# Reshaping a minibinder against a Chromobacterium DUF6979 family protein

The target is a DUF6979 family protein from Chromobacterium: MQQSRLEAIELYKTGTPLPEAWHLAAIKIFSQKQQASIEKGCPKSAFLGLASAGKIKGIPKGNYTKSEDNKNYALTALEIITNNPLLASDAKLLWKLVMNGVEKSHNQQMDVVITLWNAKKFSHQ

The starting minibinder is: SSELEQQIEALQAKLAAAMAEFEAAMEEHADDAKFPRYFYNDDDDDDPDAGLTPEQREEYQKILQMWLEIMLLALELIDLLEERDQ

Structure prediction before any mutation:
Amino acid sequence: MQQSRLEAIELYKTGTPLPEAWHLAAIKIFSQKQQASIEKGCPKSAFLGLASAGKIKGIPKGNYTKSEDNKNYALTALEIITNNPLLASDAKLLWKLVMNGVEKSHNQQMDVVITLWNAKKFSHQ
Amino acid sequence: SSELEQQIEALQAKLAAAMAEFEAAMEEHADDAKFPRYFYNDDDDDDPDAGLTPEQREEYQKILQMWLEIMLLALELIDLLEERDQ
């Protein structure tokens, strides 16, 4: 358990962003089946997509995820909340607005955006 | 400054405690086949809430919030480390 914490800090010192470094260290603890699921997570991709676009304070713009869809969902949600902050309390409604009539299951991407917004972690806040 | 170093050390301890709590929760679900689908699902055709009781959904949501808290603490730590480096 302390092993994952130490590995995340060591990866940060080598220039890997801390959230990604922690995620990579945690992968070493879990089974091979859970490892594959961890690498595909929509909440992870939403977070990394926001970071890739330079929207998160303290994380330089970069290329931290291959998921264009989850990145775009998170960026659209951020724009919507910026124009109407009251939506930062309603993940289901926010997801409906991001989907704009498309039927698709919500996989916690809005929870990530809302949590970061309420904690004032976006650069423009 | 000595005050900034104390803040960094306190935050590192808080982050370590949060990571330990999250790791314990994840290990508690190591044999739970539904949990990776909920927490790490990126399949657009799959509903991560399907087949979950309200109690399971609440439990899994709590673990997601632990992960998000770790991310928030990490972001704060990055801010303090950058301040120390000027």

The structures and outcomes here are computed predictions rather than measurements, and real binding may differ.

## Design 1: E23L, A30L and L75Q

When introduced into the starting binder, E23L, A30L and L75Q greatly impair predicted binding. Originally, E23 hydrogen-bonds to target S4, the A30 backbone bonds to target Q34, and L75, on helix 3, rests against target I56, I59 and K121. The variant cannot be placed reliably. A polar amide among isoleucines is a plausible culprit, though the swaps are not separated. The start remains the parent sequence.

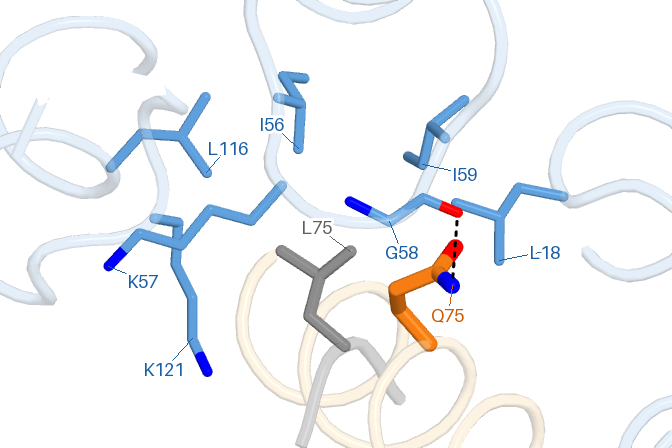
L75Q near target I56, I59 and K121, with the old side chain gray, the new one orange and target residues blue. Dashes in these pictures mark polar contacts in a single prediction; the text counts only contacts that most of the models share.

## Design 2: Y40K and D44P

Introduce Y40K and D44P and what you get is a large improvement in predicted binding. On helix 2, position 40 keeps its contact with target S37 but gives up target I38 and a backbone bond to target G41. In the following loop, P44 lies against target K104, without the aspartate's salt bridge but also without its negative charge near target D69. Relief of that repulsion may help, although the binder also shifts, bringing its M71 onto target T115 and L116. Both swaps enter the parent sequence.

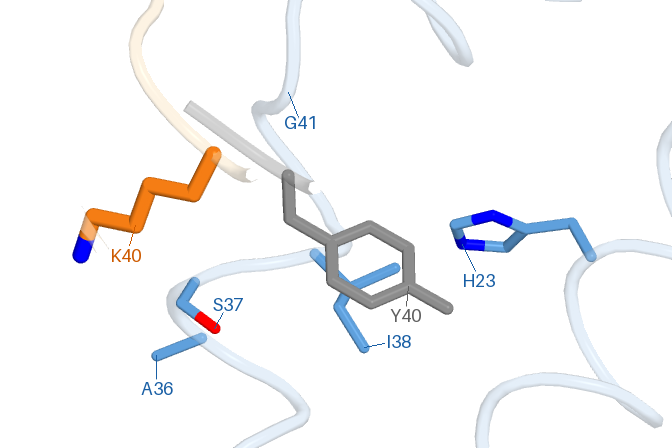
Y40K with target S37, I38 and G41.

## Design 3: D47Q and Q61Y

Set against the parent sequence, D47Q with Q61Y comes out about equivalent in predicted binding. Glancing contacts become hydrogen bonds, from Q47 to target S105 and from Y61 to target D111. But the binder moves, and its L68 leaves target D111 and T115, so gains and losses may cancel. Neither swap is kept.

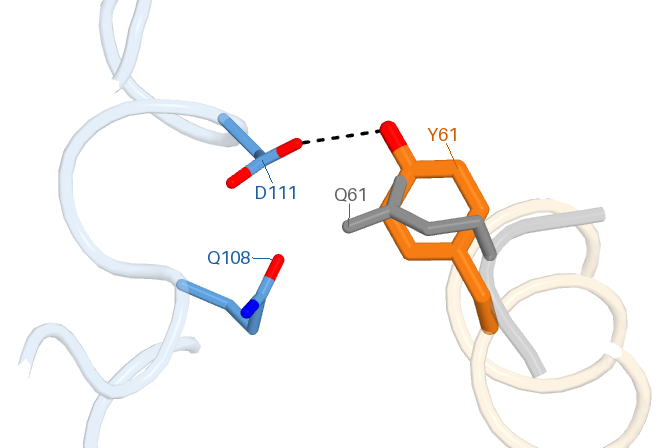
Q61Y beside target Q108 and D111.

## Design 4: K40W, L72F and L81Y

Of the two, the parent sequence and the K40W, L72F, L81Y variant, the better predicted binder is by far the parent, which stays. There K40 touches target S37, L72 fits against target T115, A119 and K121, and L81 has no consistent partner. The variant finds no convincing placement. Aromatic bulk at 40 or 72 may be hard to accommodate.

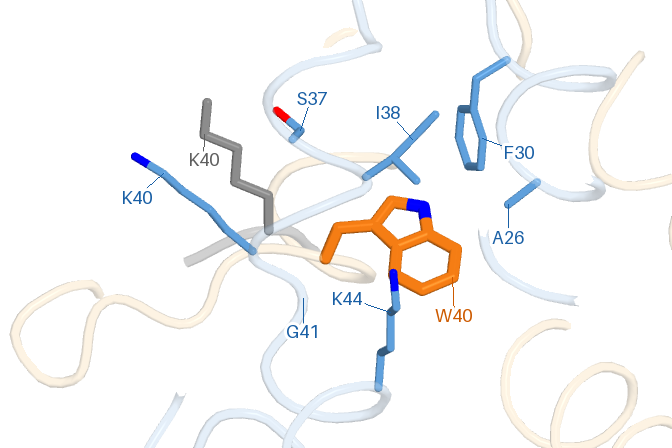
K40W among target F30, S37 and I38.

## Design 5: A30G and L72Q

If A30G and L72Q are made, the binder is expected to bind far worse, and both are dropped. No dependable complex emerges. In the parent sequence A30 makes no lasting contact, so suspicion falls on L72Q, which puts a polar group where leucine covers target T115 and A119. Glycine could also loosen the binder's loop.

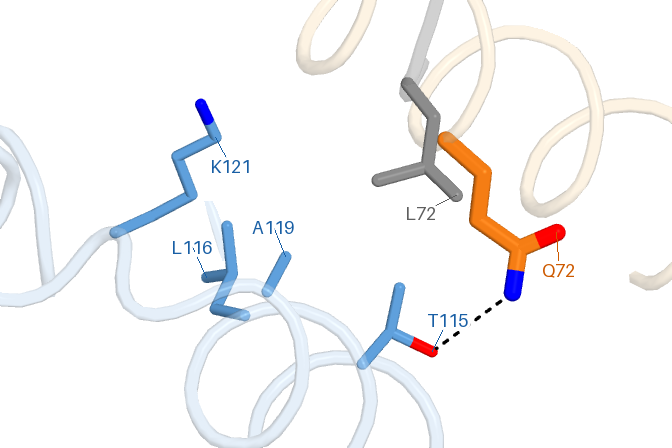
L72Q facing target T115, L116, A119 and K121.

## Design 6: D46V

Introduced alone, D46V improves predicted binding. The loop aspartate only grazes target S105, whereas V46 hydrogen-bonds through its backbone to target N107. The binder resettles, and its Y38 gains a backbone bond to target C42 and contact with target P43. Since the new bonds use the main chain, valine probably acts by changing the loop's preferred shape or removing a charge. It joins the parent sequence.

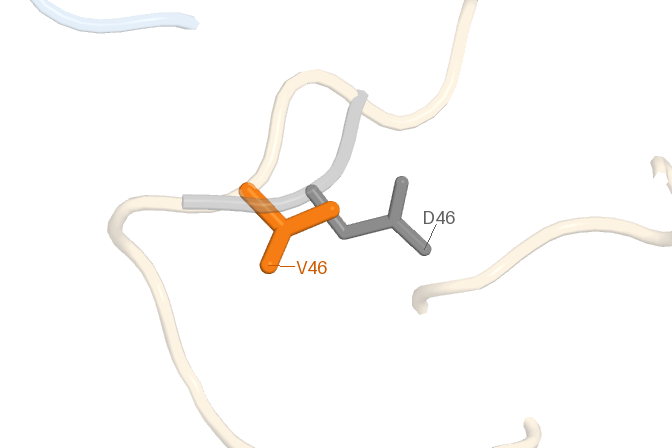
D46V, with no target residue near enough to draw.

## Design 7: D47H, L75E and E82L

Introduce D47H, L75E and E82L and you get a steep decline in predicted binding, with no trustworthy bound arrangement. In the parent sequence D47 touches target S105, E82 is peripheral, and L75 nestles among target F47, I56, I59 and K121. Burying a carboxylate there should be costly, consistent with the earlier design carrying L75Q. All are discarded.

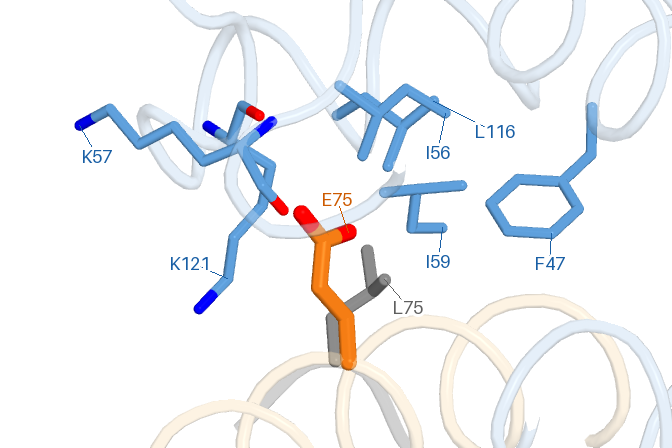
L75E overlaid on the parent's pose, with target F47, I56, I59 and K121.

## Design 8: Q12K, F39I and P48I

Compared with the parent sequence, Q12K, F39I and P48I together give better predicted binding. F39 only skims the target loop at E39 to G41, while I39 pairs backbone to backbone with target K40 and G41. I48 keeps proline's contact with target N107, adds a backbone bond to it and reaches target Q108. Unlike proline, isoleucine has a backbone NH to offer, which may matter here. Position 12 loses a faint contact with target L6, and binder Y38 moves its backbone bond from target C42 to K40. The credit cannot be divided, and all three carry forward.

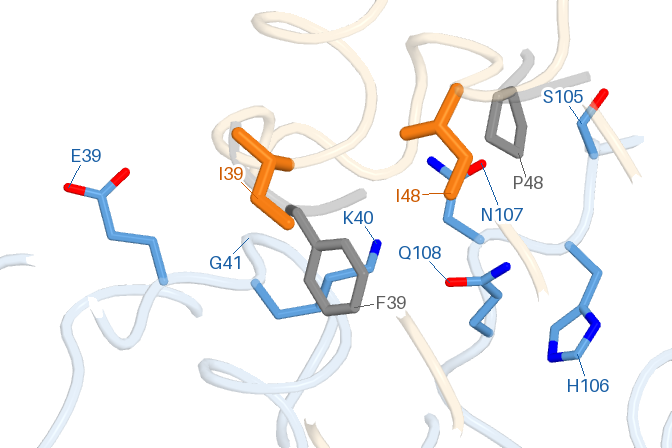
F39I and P48I with target K40, G41, N107 and Q108.

## Design 9: F22Y, E23D and D79Q

Between the parent sequence and the F22Y, E23D, D79Q variant, the predictions strongly favor the parent, which stands. Locally little looks amiss: Y22 bonds to the backbone of target S37, D23 retains a hydrogen bond to that serine, and position 79 stays marginal. The damage may lie in the accompanying shift, which separates binder Y38 from target K40 and breaks the backbone bond from binder I39 to target G41.

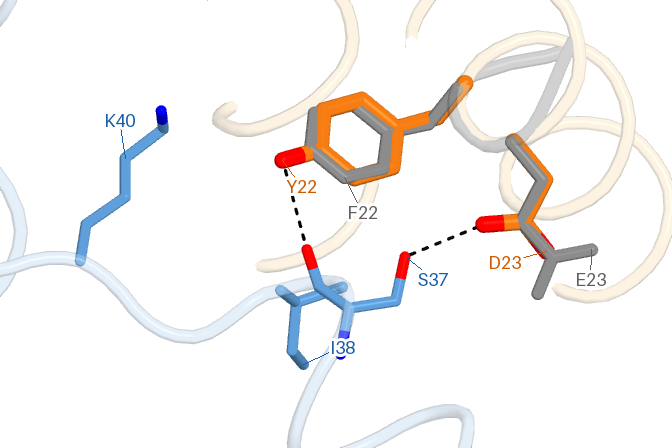
F22Y and E23D near target S37, I38 and K40, with the old binder overlaid on the new pose.

## Design 10: F22Y, E23N and E82I

If F22Y, E23N and E82I are made, the binder is predicted to bind about equally well. Y22 meets target I38 and bonds to the backbone of target E39, N23 loses the bond to target S37, and I82 settles against target G58. Tyrosine at 22 can evidently be tolerated, so it is unlikely to explain the previous decline alone. The parent sequence is unchanged.

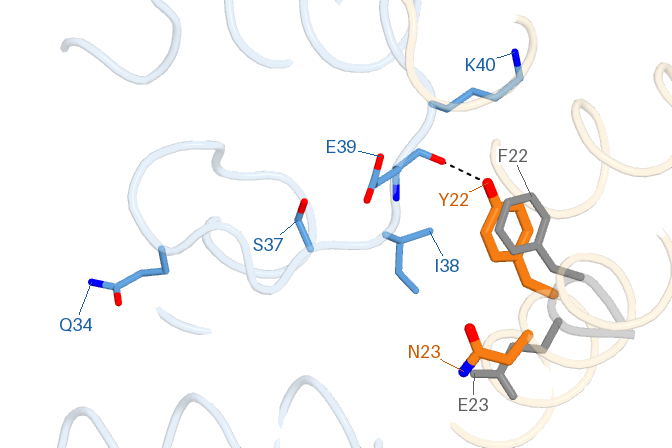
F22Y and E23N beside target S37, I38 and E39.

## Design 11: N41S and D85A

When introduced into this binder, N41S and D85A impair predicted binding, and are not retained. N41 makes a main-chain hydrogen bond with target C42, which S41 merely brushes, and the shifted binder also loses the backbone bond from its Y38 to target K40. Position 85 has no regular partner either way, making the serine the likelier cause.

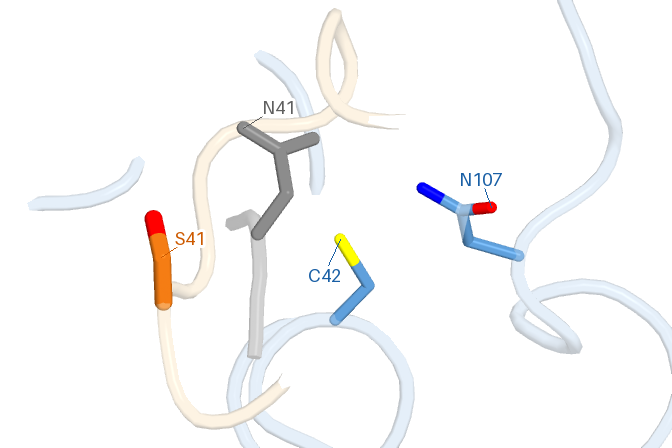
N41S with target C42 and N107.

## Design 12: E82R

Introduce E82R and there is no real shift in predicted binding. Late in helix 3, glutamate and arginine both hardly reach target G58, and arginine only grazes target H23. This position is probably too peripheral for its charge to matter. The parent sequence keeps E82.

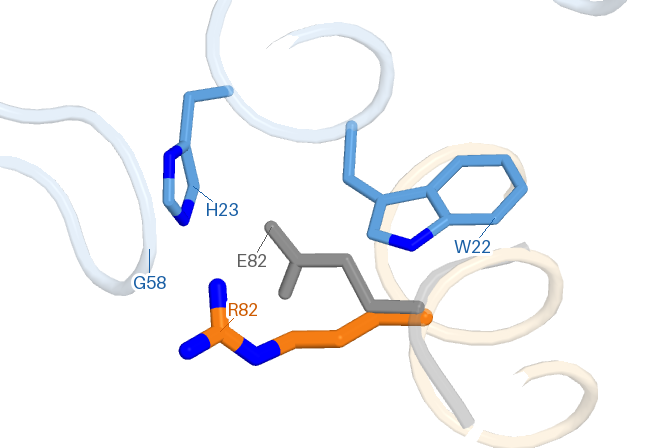
E82R near target W22, H23 and G58, with the old binder overlaid on the new pose.

## Design 13: P44F and L72M

Against the parent sequence, P44F with L72M is computed to bind far worse, and is set aside. By now P44 sits against target N70 and Y73, while L72 still covers target T115, A119 and K121. The variant has no well-defined bound position to inspect. Losing proline's restraint on the loop or leucine's branched shape could each be responsible.

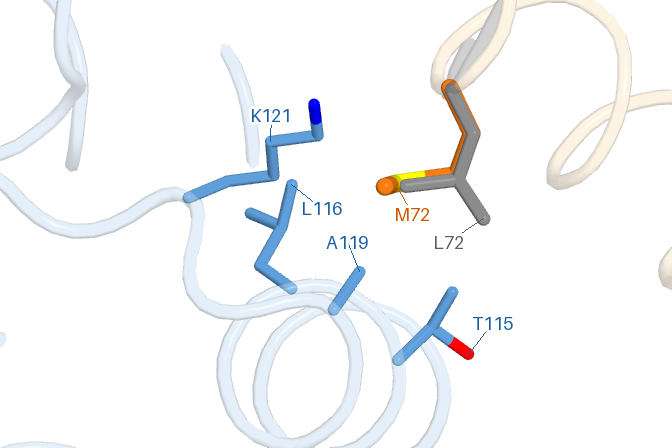
L72M overlaid on the parent's pose, with target T115, A119 and K121.

## Design 14: N41Q and L81D

Of the parent sequence and the N41Q, L81D variant, neither is clearly the better predicted binder, so the parent stays. Unlike serine, Q41 preserves the backbone bond with target C42, suggesting that either amide supports this loop geometry. D81 gains a salt bridge to target K28 without evident benefit, perhaps because water competes for such pairs at an interface's edge.

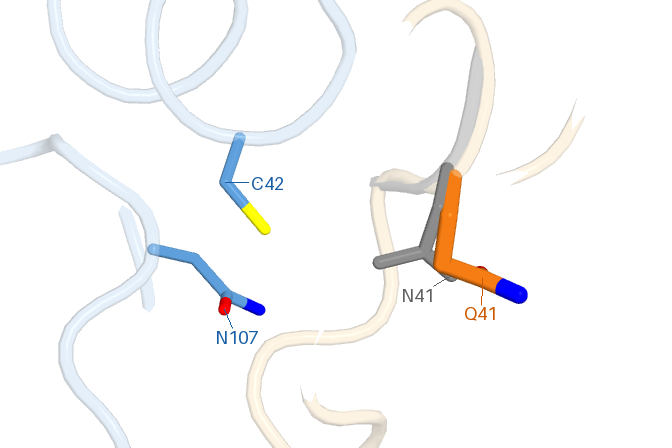
N41Q with target C42 and N107.

## Design 15: F22Y and Y38W

If F22Y and Y38W are made, the binder is expected to bind about as well as before. Y22 again bonds to the backbone of target E39. W38 keeps the backbone bond and packing with target K40 but loses tyrosine's hold on target Q108, which therefore seems dispensable or offset by Y22. Neither swap is adopted.

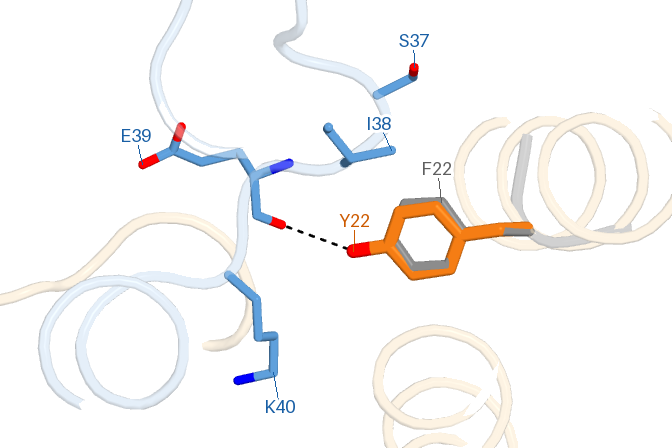
F22Y near target S37, I38 and E39, with the old binder overlaid on the new pose.

## Design 16: K40N

Introduced on its own, K40N impairs predicted binding. The binder's lysine lies against target E39, a good match in charge, though no salt bridge is seen. Asparagine adds hydrogen bonds to the backbone of target E39 and K40, but the binder shifts and its Y38 lets go of target K40. The new bonds apparently come at the expense of a better arrangement, and lysine stays.

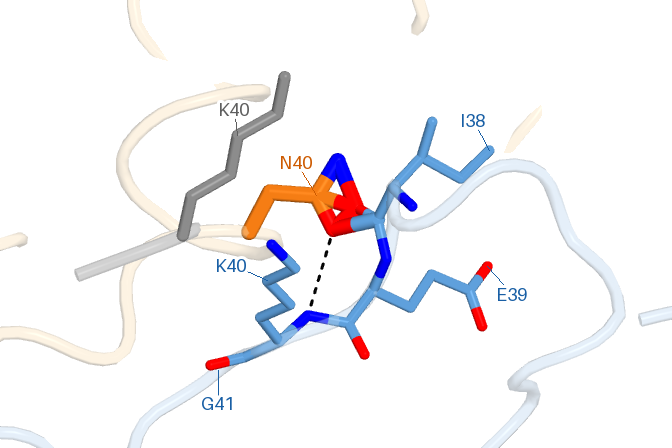
K40N beside target I38, E39, K40 and G41.

## Design 17: P44K and L64Q

Introduce P44K and L64Q and what you get is a large decline in predicted binding. Binder K44 abandons proline's seat on target N70 and Y73 and scarcely reaches the like-charged target K104. On helix 3, Q64 keeps target Q108 but trades target D111 for P43. Binder Y38 also loses its hydrogen bonds to target K40 and Q108. A looser loop or the added polarity at 64 could underlie the movement, and both swaps are rejected.

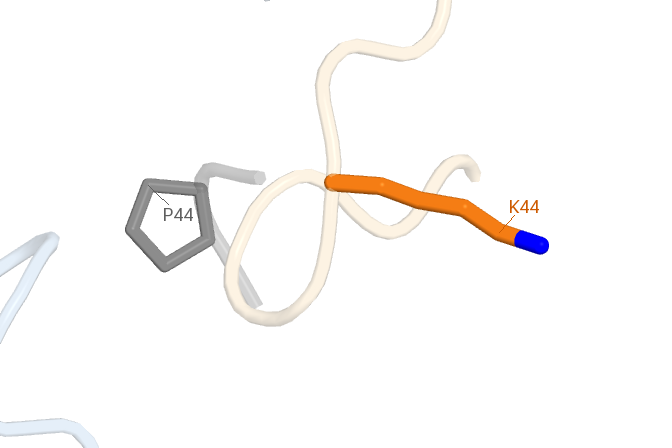
P44K, with the old binder overlaid on the new pose and no target residue near enough to draw.

## The resulting binder

Design 8 is the best overall, carrying Q12K, F39I, Y40K, D44P, D46V and P48I, and is predicted to bind far better than the start, with a confidently modelled interface.

Its sequence is: SSELEQQIEALKAKLAAAMAEFEAAMEEHADDAKFPRYIKNDDPDVDIDAGLTPEQREEYQKILQMWLEIMLLALELIDLLEERDQ

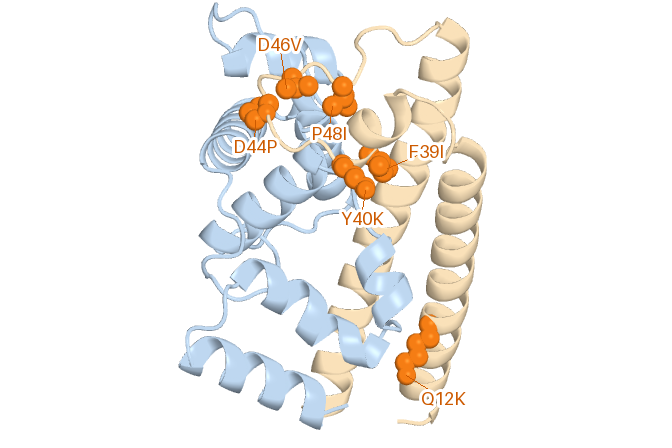
The whole final complex, with the target pale blue, the binder pale orange and side chains that differ from the start as orange spheres.

## What this target wants from a binder

The predictions favor a hydrophobic face on binder helix 3. L64, W67, L68 and M71 cover the target surface around P43, F47 and Q108 to L116, while L72 meets target T115 and A119 and L75 meets target I56 and I59. Keep leucine at 72 and avoid polar or charged residues at 75: every design altering either fares far worse, although each carries other swaps too.

They also favor main-chain hydrogen bonds from binder helix 2 and its following loop to target K40, G41, C42 and N107. The binder side chains that go with this are an aromatic at 38, isoleucine at 39 and 48, lysine at 40, an amide at 41, proline at 44 and valine at 46. Only valine over aspartate at 46 and lysine over asparagine at 40 rest on isolated swaps.

Avoid changes that pull the backbone of binder Y38 away from target K40, a recurring feature of weaker predicted binders. Extra contacts at binder positions 22, 61, 81 and 82 bring no net predicted gain in the combinations tried, so the priority is to preserve the backbone pairing and the hydrophobic helix face.